# Side-chain substitutions in a minibinder against a DksA/TraR zinc finger protein

The target is a zinc finger DksA/TraR C4-type domain-containing protein from Cystobacterineae: MNMELLAREAQEALRQRSHRLRARASSGVEGLSFTQAEEQELRDIEDALARIAHGEFGRCARCGGAMGRHRLRAVPEARHCLTCAALAR

The starting design is a 90-residue minibinder: SPMPSPEEQRKTNEAFELMLKAIEDIAKGKKAKKLIKKALKIMKTVMPKIRDYLVDQLTAVIKDKLKYAPLSKKAKKELTKLAKEIKKVL

A model of the two together, with the target as the first chain:
Amino acid sequence: MNMELLAREAQEALRQRSHRLRARASSGVEGLSFTQAEEQELRDIEDALARIAHGEFGRCARCGGAMGRHRLRAVPEARHCLTCAALAR
Amino acid sequence: SPMPSPEEQRKTNEAFELMLKAIEDIAKGKKAKKLIKKALKIMKTVMPKIRDYLVDQLTAVIKDKLKYAPLSKKAKKELTKLAKEIKKVL
């Protein structure tokens, strides 16, 4: 699987997640009210979409290393490889 | 924070990939015992900080599957059991 196809797949998944969150909020009692966790998820989604648009998808923001394909499919919003993310905590 | 060693990166990536495959196989009704055993063995050998992070990430993936994925009753039970098994590595 090439990176371009993976990035388009990630973009679609991220947009669907964003849509799902927004649809839930708009169907609630108070309209477009997001929880703190939902706001963070939307921010993470938007950041990931920006990285895709700028050709930065799939690279660790800290070490520059390539991230695994299965990791990117499961967590397309990830900014760092697993080890960099773990050690930064 | 220090840069991770190549060996730590390799082990971490392998364990995560094996467990993601196992989660996918369980969701499809397939057996995943060998994948799970191998992944858990590797997770016991990584740095504690990395192990904590892997447990957090993997249990989050399982929780998302349980909440949103179309799963049989058997698959739900097996994924719930797996999440508990993963936490025991800590």

The site on the target combines a largely nonpolar stretch, L82 to A88, with the polar side chains of R62, H70, R71 and R89. The binder's N-terminal loop lies against target R62, C63 and L87, its helix 1 runs from target T83 toward H70, and its helix 3 covers target L82, A85, A86 and R89.

Every structure and outcome here is computed, and none has been measured. Each variant is built from, and compared with, the best design so far, called the incumbent, and replaces it only if predicted to bind better.

## K49R

K49R leaves the modelled interaction about as strong as before. In helix 3, lysine rests against target R89 and hydrogen-bonds to its backbone. Arginine makes equivalent contacts with target L87, apparently an even exchange.

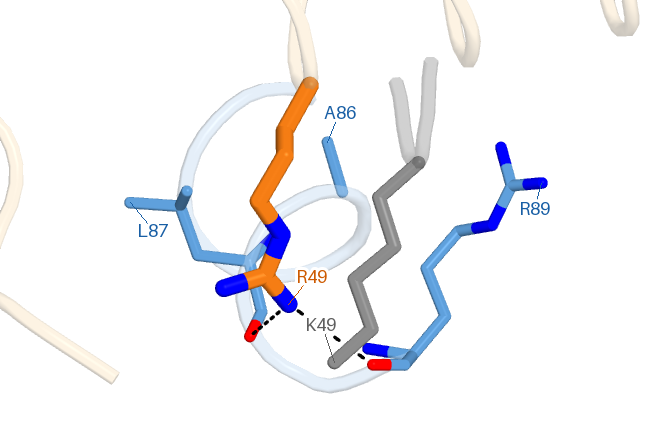
K49R beside target A86, L87 and R89, with the old side chain gray, the new one orange and target residues blue. The close-ups each come from a single predicted structure, whose polar contacts are dashed; a bond that most other predictions lack is treated as absent in the text.

## Q57W

The Q57W variant is predicted to bind worse. This helix 3 glutamine has no steady target contact, yet with tryptophan the binder cannot be placed reliably. Lost contacts do not explain this.

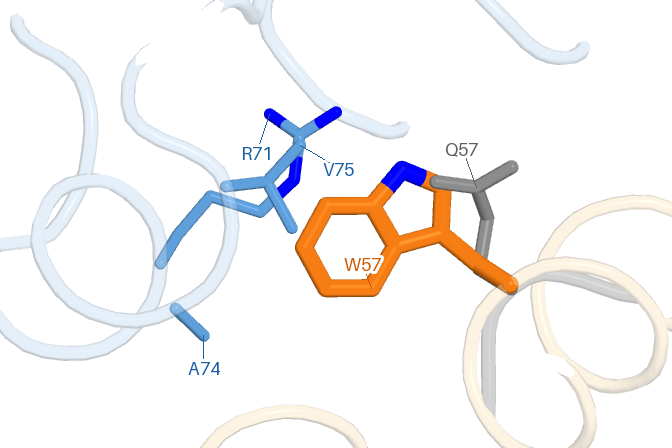
Q57W laid onto the incumbent's pose, near target R71, A74 and V75.

## S1L and E8T

Together, S1L and E8T make little difference to predicted binding. Binder residue 1 keeps its backbone hydrogen bond to target R62, which needs no particular side chain, and trades target L87 for A88. Position 8 in helix 1 only grazes target T83 either way. New hydrogen bonds, from binder P2 to target R62 and binder K49 to target L87, may compensate.

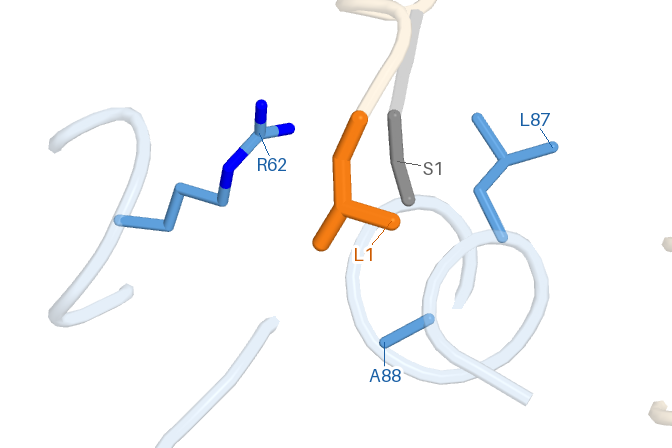
S1L beside target R62, L87 and A88.

## E17R and L54F

With E17R and L54F, the modelled interface holds level. In helix 1, arginine keeps the glutamate's contact with target H70 but loses its hydrogen bond to the target R71 backbone. In helix 3, position 54 gives up a faint contact with target L82, while binder Q57 gains a hydrogen bond to target R71.

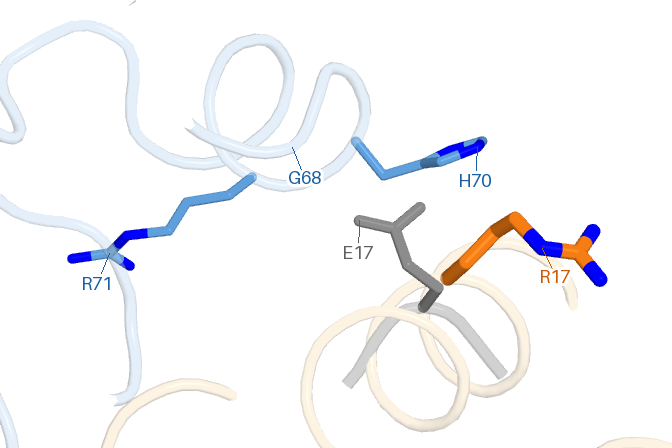
E17R beside target G68, H70 and R71.

## T12V and Y53F

Predicted binding is about the same with T12V and Y53F. Valine in helix 1 keeps target L82 but loses T83, and binder F16 parts from target R71. Phenylalanine covers target L82, A85, A86 and R89 as tyrosine does, suggesting that the hydroxyl is dispensable in this setting.

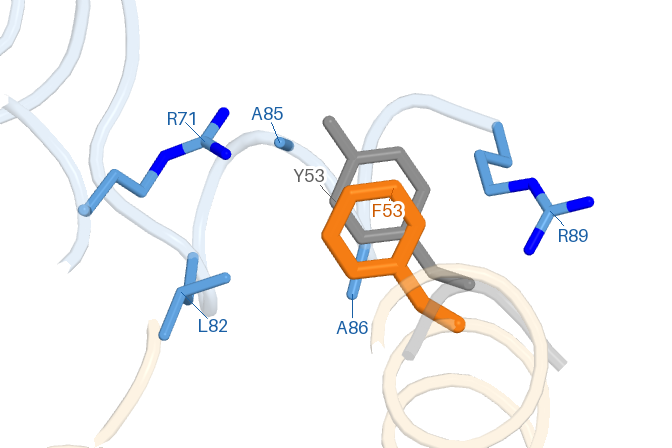
Y53F among target R71, L82, A85, A86 and R89.

## P4D and E17N

P4D with E17N is predicted neither to stabilize nor to destabilize the complex. The loop proline lies against target T83, C84 and L87, whereas aspartate only brushes T83 and L87. Asparagine retains target H70 without the bond to R71. Binder M3 reaches target L87, perhaps offsetting the losses.

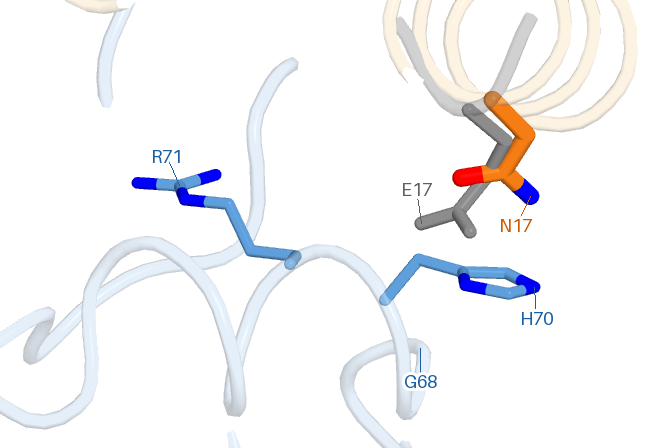
E17N beside target G68, H70 and R71.

## Y53K

Y53K weakens the modelled interaction. Tyrosine spreads across target L82, A85, A86 and R89, but the lysine variant has no dependable placement. A flexible cation is probably a poor replacement for a ring on a nonpolar patch bordered by arginines.

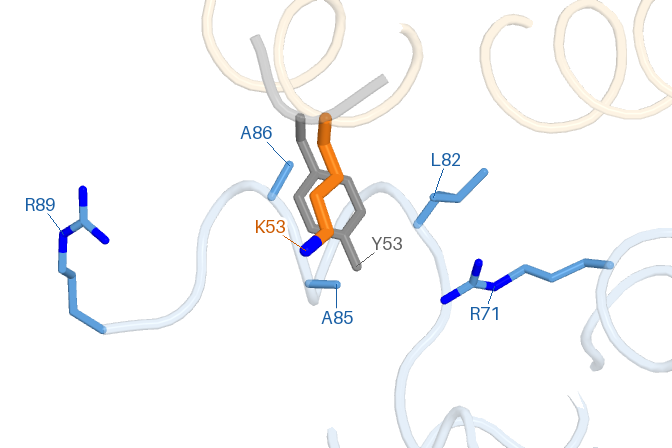
Y53K among target R71, L82, A85, A86 and R89.

## I50A and Y53F

With I50A and Y53F, the modelled interface deteriorates and the binder's position becomes uncertain. Binder I50 ordinarily meets target A86. Since Y53F is tolerated alongside T12V, the loss of isoleucine's bulk is the likelier cause, although it is not tested alone.

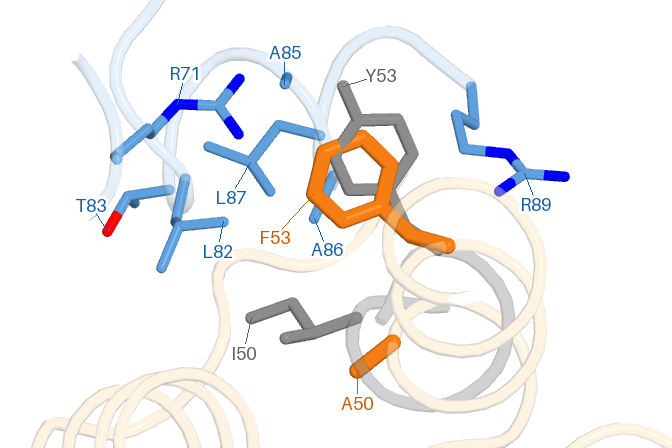
I50A and Y53F near target L82, T83, A86, L87 and R89.

## K49V and Y53W

The variant carrying K49V and Y53W is predicted to bind far worse. Both original residues touch target R89, and no convincing arrangement emerges without them. Valine cannot supply lysine's side-chain hydrogen bond, and tryptophan may be too large for tyrosine's place, but their effects cannot be separated.

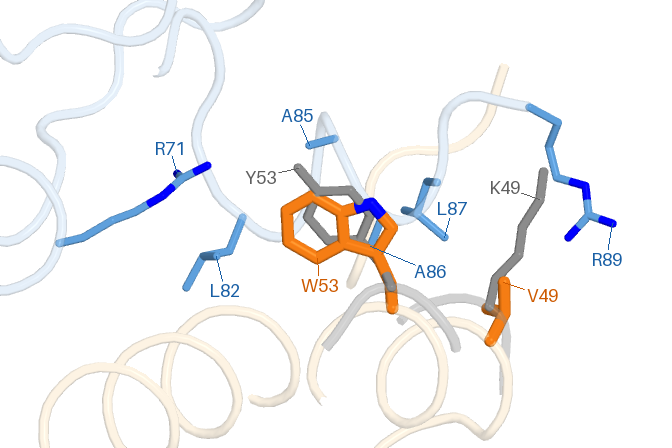
K49V and Y53W near target L82, A85, A86, L87 and R89.

## N13I and E17D

N13I and E17D leave predicted binding essentially unchanged. In helix 1, asparagine skims target L82, while isoleucine reaches target A66, M67 and G68. Aspartate keeps target H70 but drops the bond to R71, and binder F16 and L20 lose target R71 and H70, respectively. Gains and losses seem to cancel.

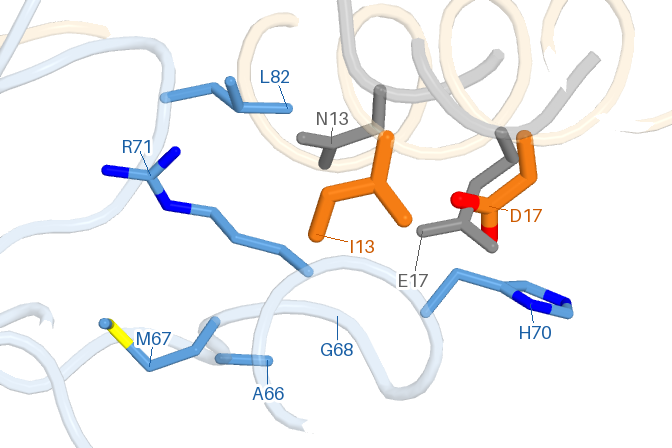
N13I and E17D near target A66, M67, G68, H70, R71 and L82.

## E8R and Q57V

E8R and Q57V are predicted to destabilize the complex. Glutamate only grazes target T83 and glutamine has no lasting partner, so contacts do not explain why the binder's placement becomes unreliable. Added positive charge may be unwelcome near an arginine-rich site, but neither substitution is isolated.

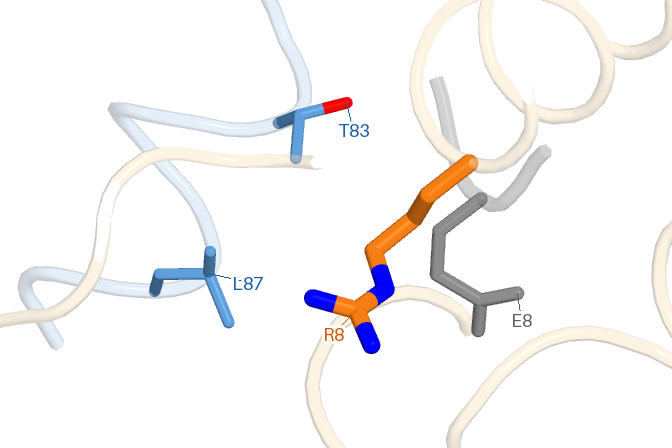
E8R near target T83 and L87.

## E17V

With E17V, the modelled interaction is much the same. Like arginine, asparagine and aspartate, valine touches target H70 without bonding to the R71 backbone. That hydrogen bond appears to contribute little in the starting design.

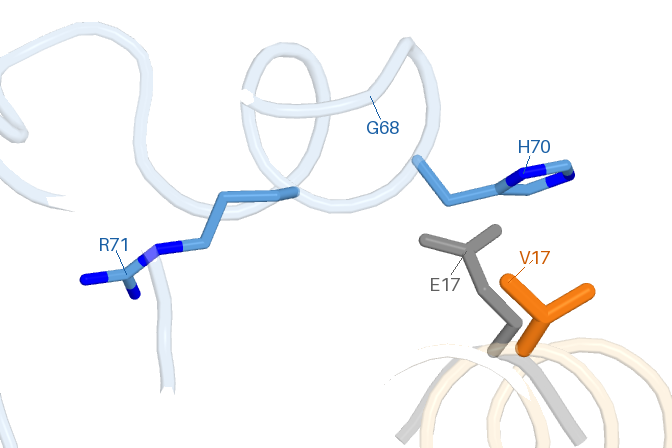
E17V beside target G68, H70 and R71.

## T12G

T12G strengthens the modelled interaction, and this variant becomes the incumbent. Threonine sits against target L82 and T83, which glycine scarcely reaches. However, binder Q9 gains target C63 and a backbone hydrogen bond to T83, and binder N13 meets target C81, although binder I50 loses target A86. Removing the side chain may let helix 1 settle closer.

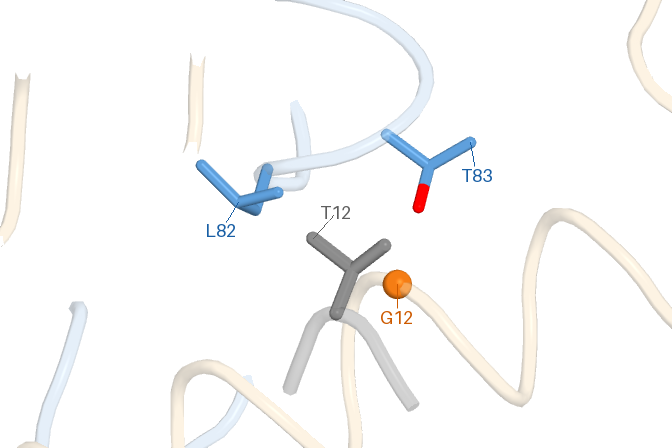
T12G beside target L82 and T83.

## G12A and Y53F

With G12A and Y53F, the modelled interface deteriorates sharply, leaving no trustworthy arrangement. A methyl group could crowd the close approach to target L82 and T83. Yet larger residues fit at position 12 in earlier designs, and the tyrosine hydroxyl may matter more now, so the cause remains uncertain.

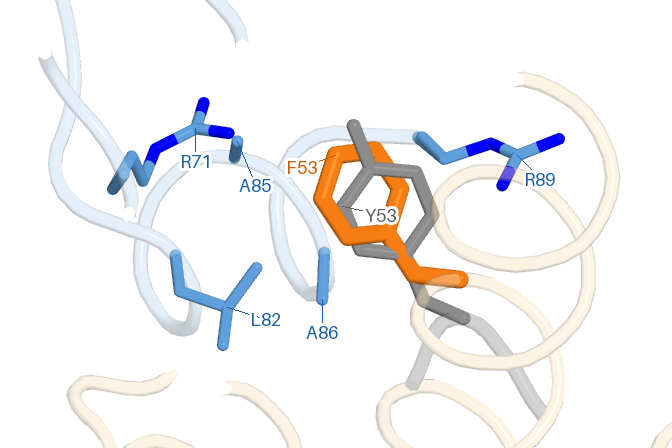
Y53F among target R71, L82, A85, A86 and R89.

## Q9P and K11R

The Q9P and K11R variant is predicted to bind far worse. In helix 1, glutamine engages target C63 and T83, while lysine has no regular partner. The altered binder finds no reliable position, and those former contacts make Q9P the stronger suspect.

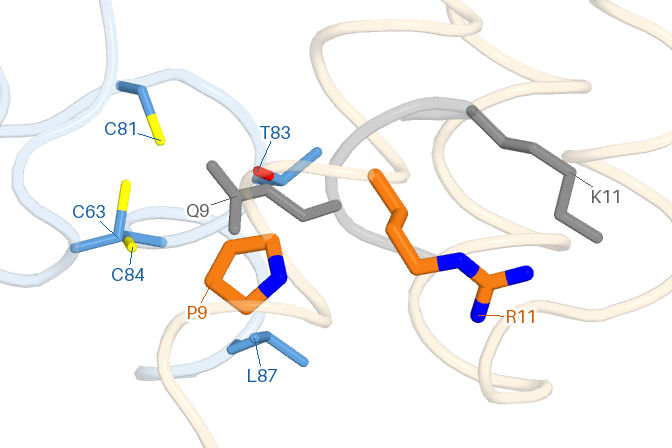
Q9P and K11R near target C63, C81, T83, C84 and L87.

## Q9P

Q9P alone makes the modelled interaction far weaker, so the damage does not require K11R. Placement is again uncertain. This incumbent probably depends on glutamine's fit against target C63 and T83, which the short, rigid proline may disturb.

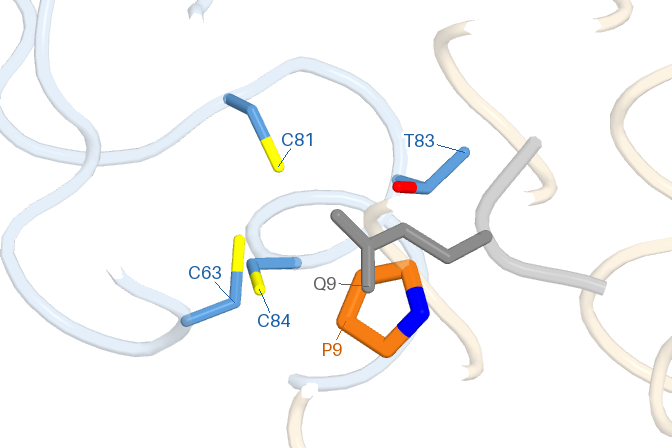
Q9P near target C63, C81, T83 and C84.

## F16D and L90N

With F16D and L90N, the modelled interface improves greatly, and both join T12G in the incumbent. In helix 1, phenylalanine rests against target R71 and L82. Aspartate keeps L82 and forms a salt bridge with R71, pairing opposite charges. Binder I50, Q57 and V61 gain target A86, L82 and A74, respectively, while binder Q9 loses target C63 and binder N13 a hydrogen bond to target L82.

The binder's terminal residue 90 has no consistent target contact in either form. F16D is therefore the likelier contributor, though no variant isolates it.

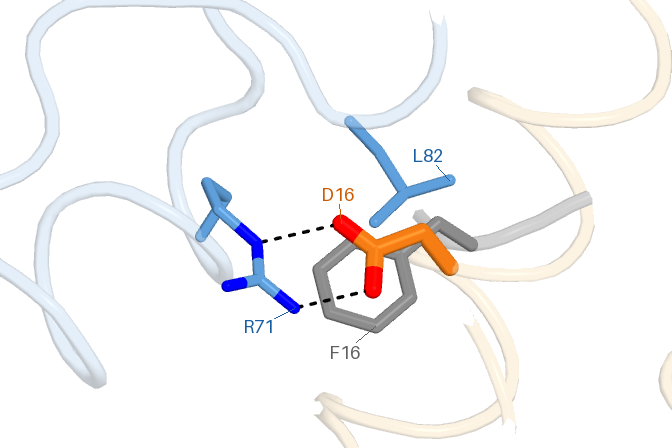
F16D beside target R71 and L82.

## Q9P with aspartate at position 16

On this background, Q9P leaves predicted binding about the same and is not retained. Glutamine now only skims target C63, C81, T83 and C84. Proline lies against target T83 and bonds to it through its own backbone, while binder S1 and M3 lose contacts with target R62. Proline's earlier cost thus seems to reflect how much that design relies on Q9.

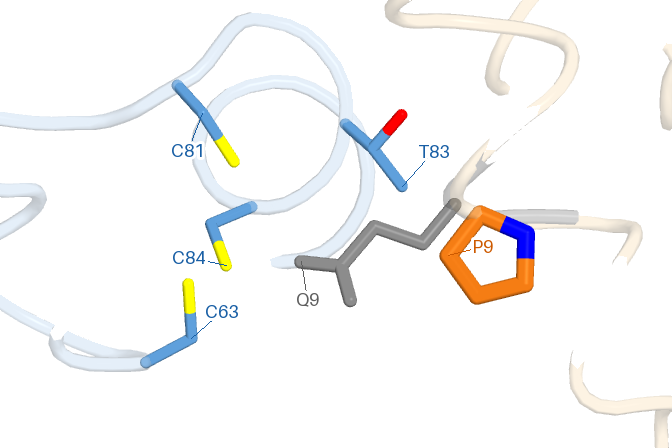
Q9P beside target C63, C81, T83 and C84.

## What the target wants from a binder

The best design carries T12G, F16D and L90N, and is predicted to bind far better than the start, with a confidently modelled interface: SPMPSPEEQRKGNEADELMLKAIEDIAKGKKAKKLIKKALKIMKTVMPKIRDYLVDQLTAVIKDKLKYAPLSKKAKKELTKLAKEIKKVN

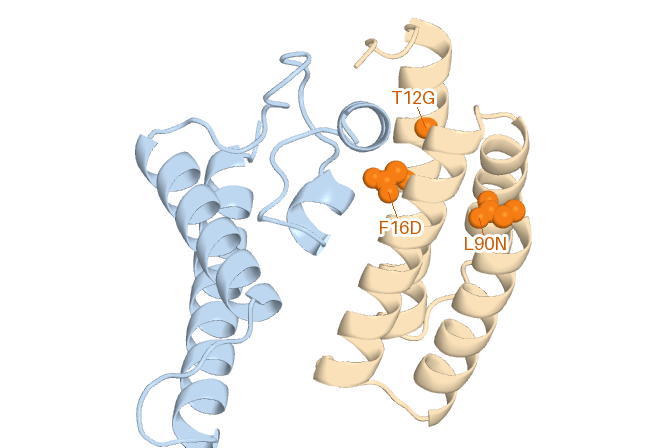
The final complex, with the target pale blue, the binder pale orange and side chains that differ from the start as orange spheres.

On binder helix 1, the predictions favor glycine at position 12, opposite target L82 and T83, and probably an acidic residue at 16, facing target R71. Around them, binder N13 hydrogen-bonds to target T83, binder E17, L20 and K21 surround target H70, and binder E24 forms a salt bridge with target R73. Position 17 accepts varied side chains in the starting design, although its glutamate makes more hydrogen bonds in the final one.

On helix 3, they favor a tyrosine-sized ring at 53 over target L82, A85 and A86, probably supported by nonpolar bulk at 50 and a long basic side chain at 49. The binder's N-terminal loop adds backbone hydrogen bonds to target R62 and sets P4 against target T83, C84 and L87.

The predictions disfavor lysine at binder position 53, tryptophan at 57, and proline at 9 while glutamine there is engaged with the target. They also disfavor the pairs I50A with Y53F, K49V with Y53W, E8R with Q57V, and G12A with Y53F. Each preference belongs to the design in which it is tested and may shift as neighbouring contacts change.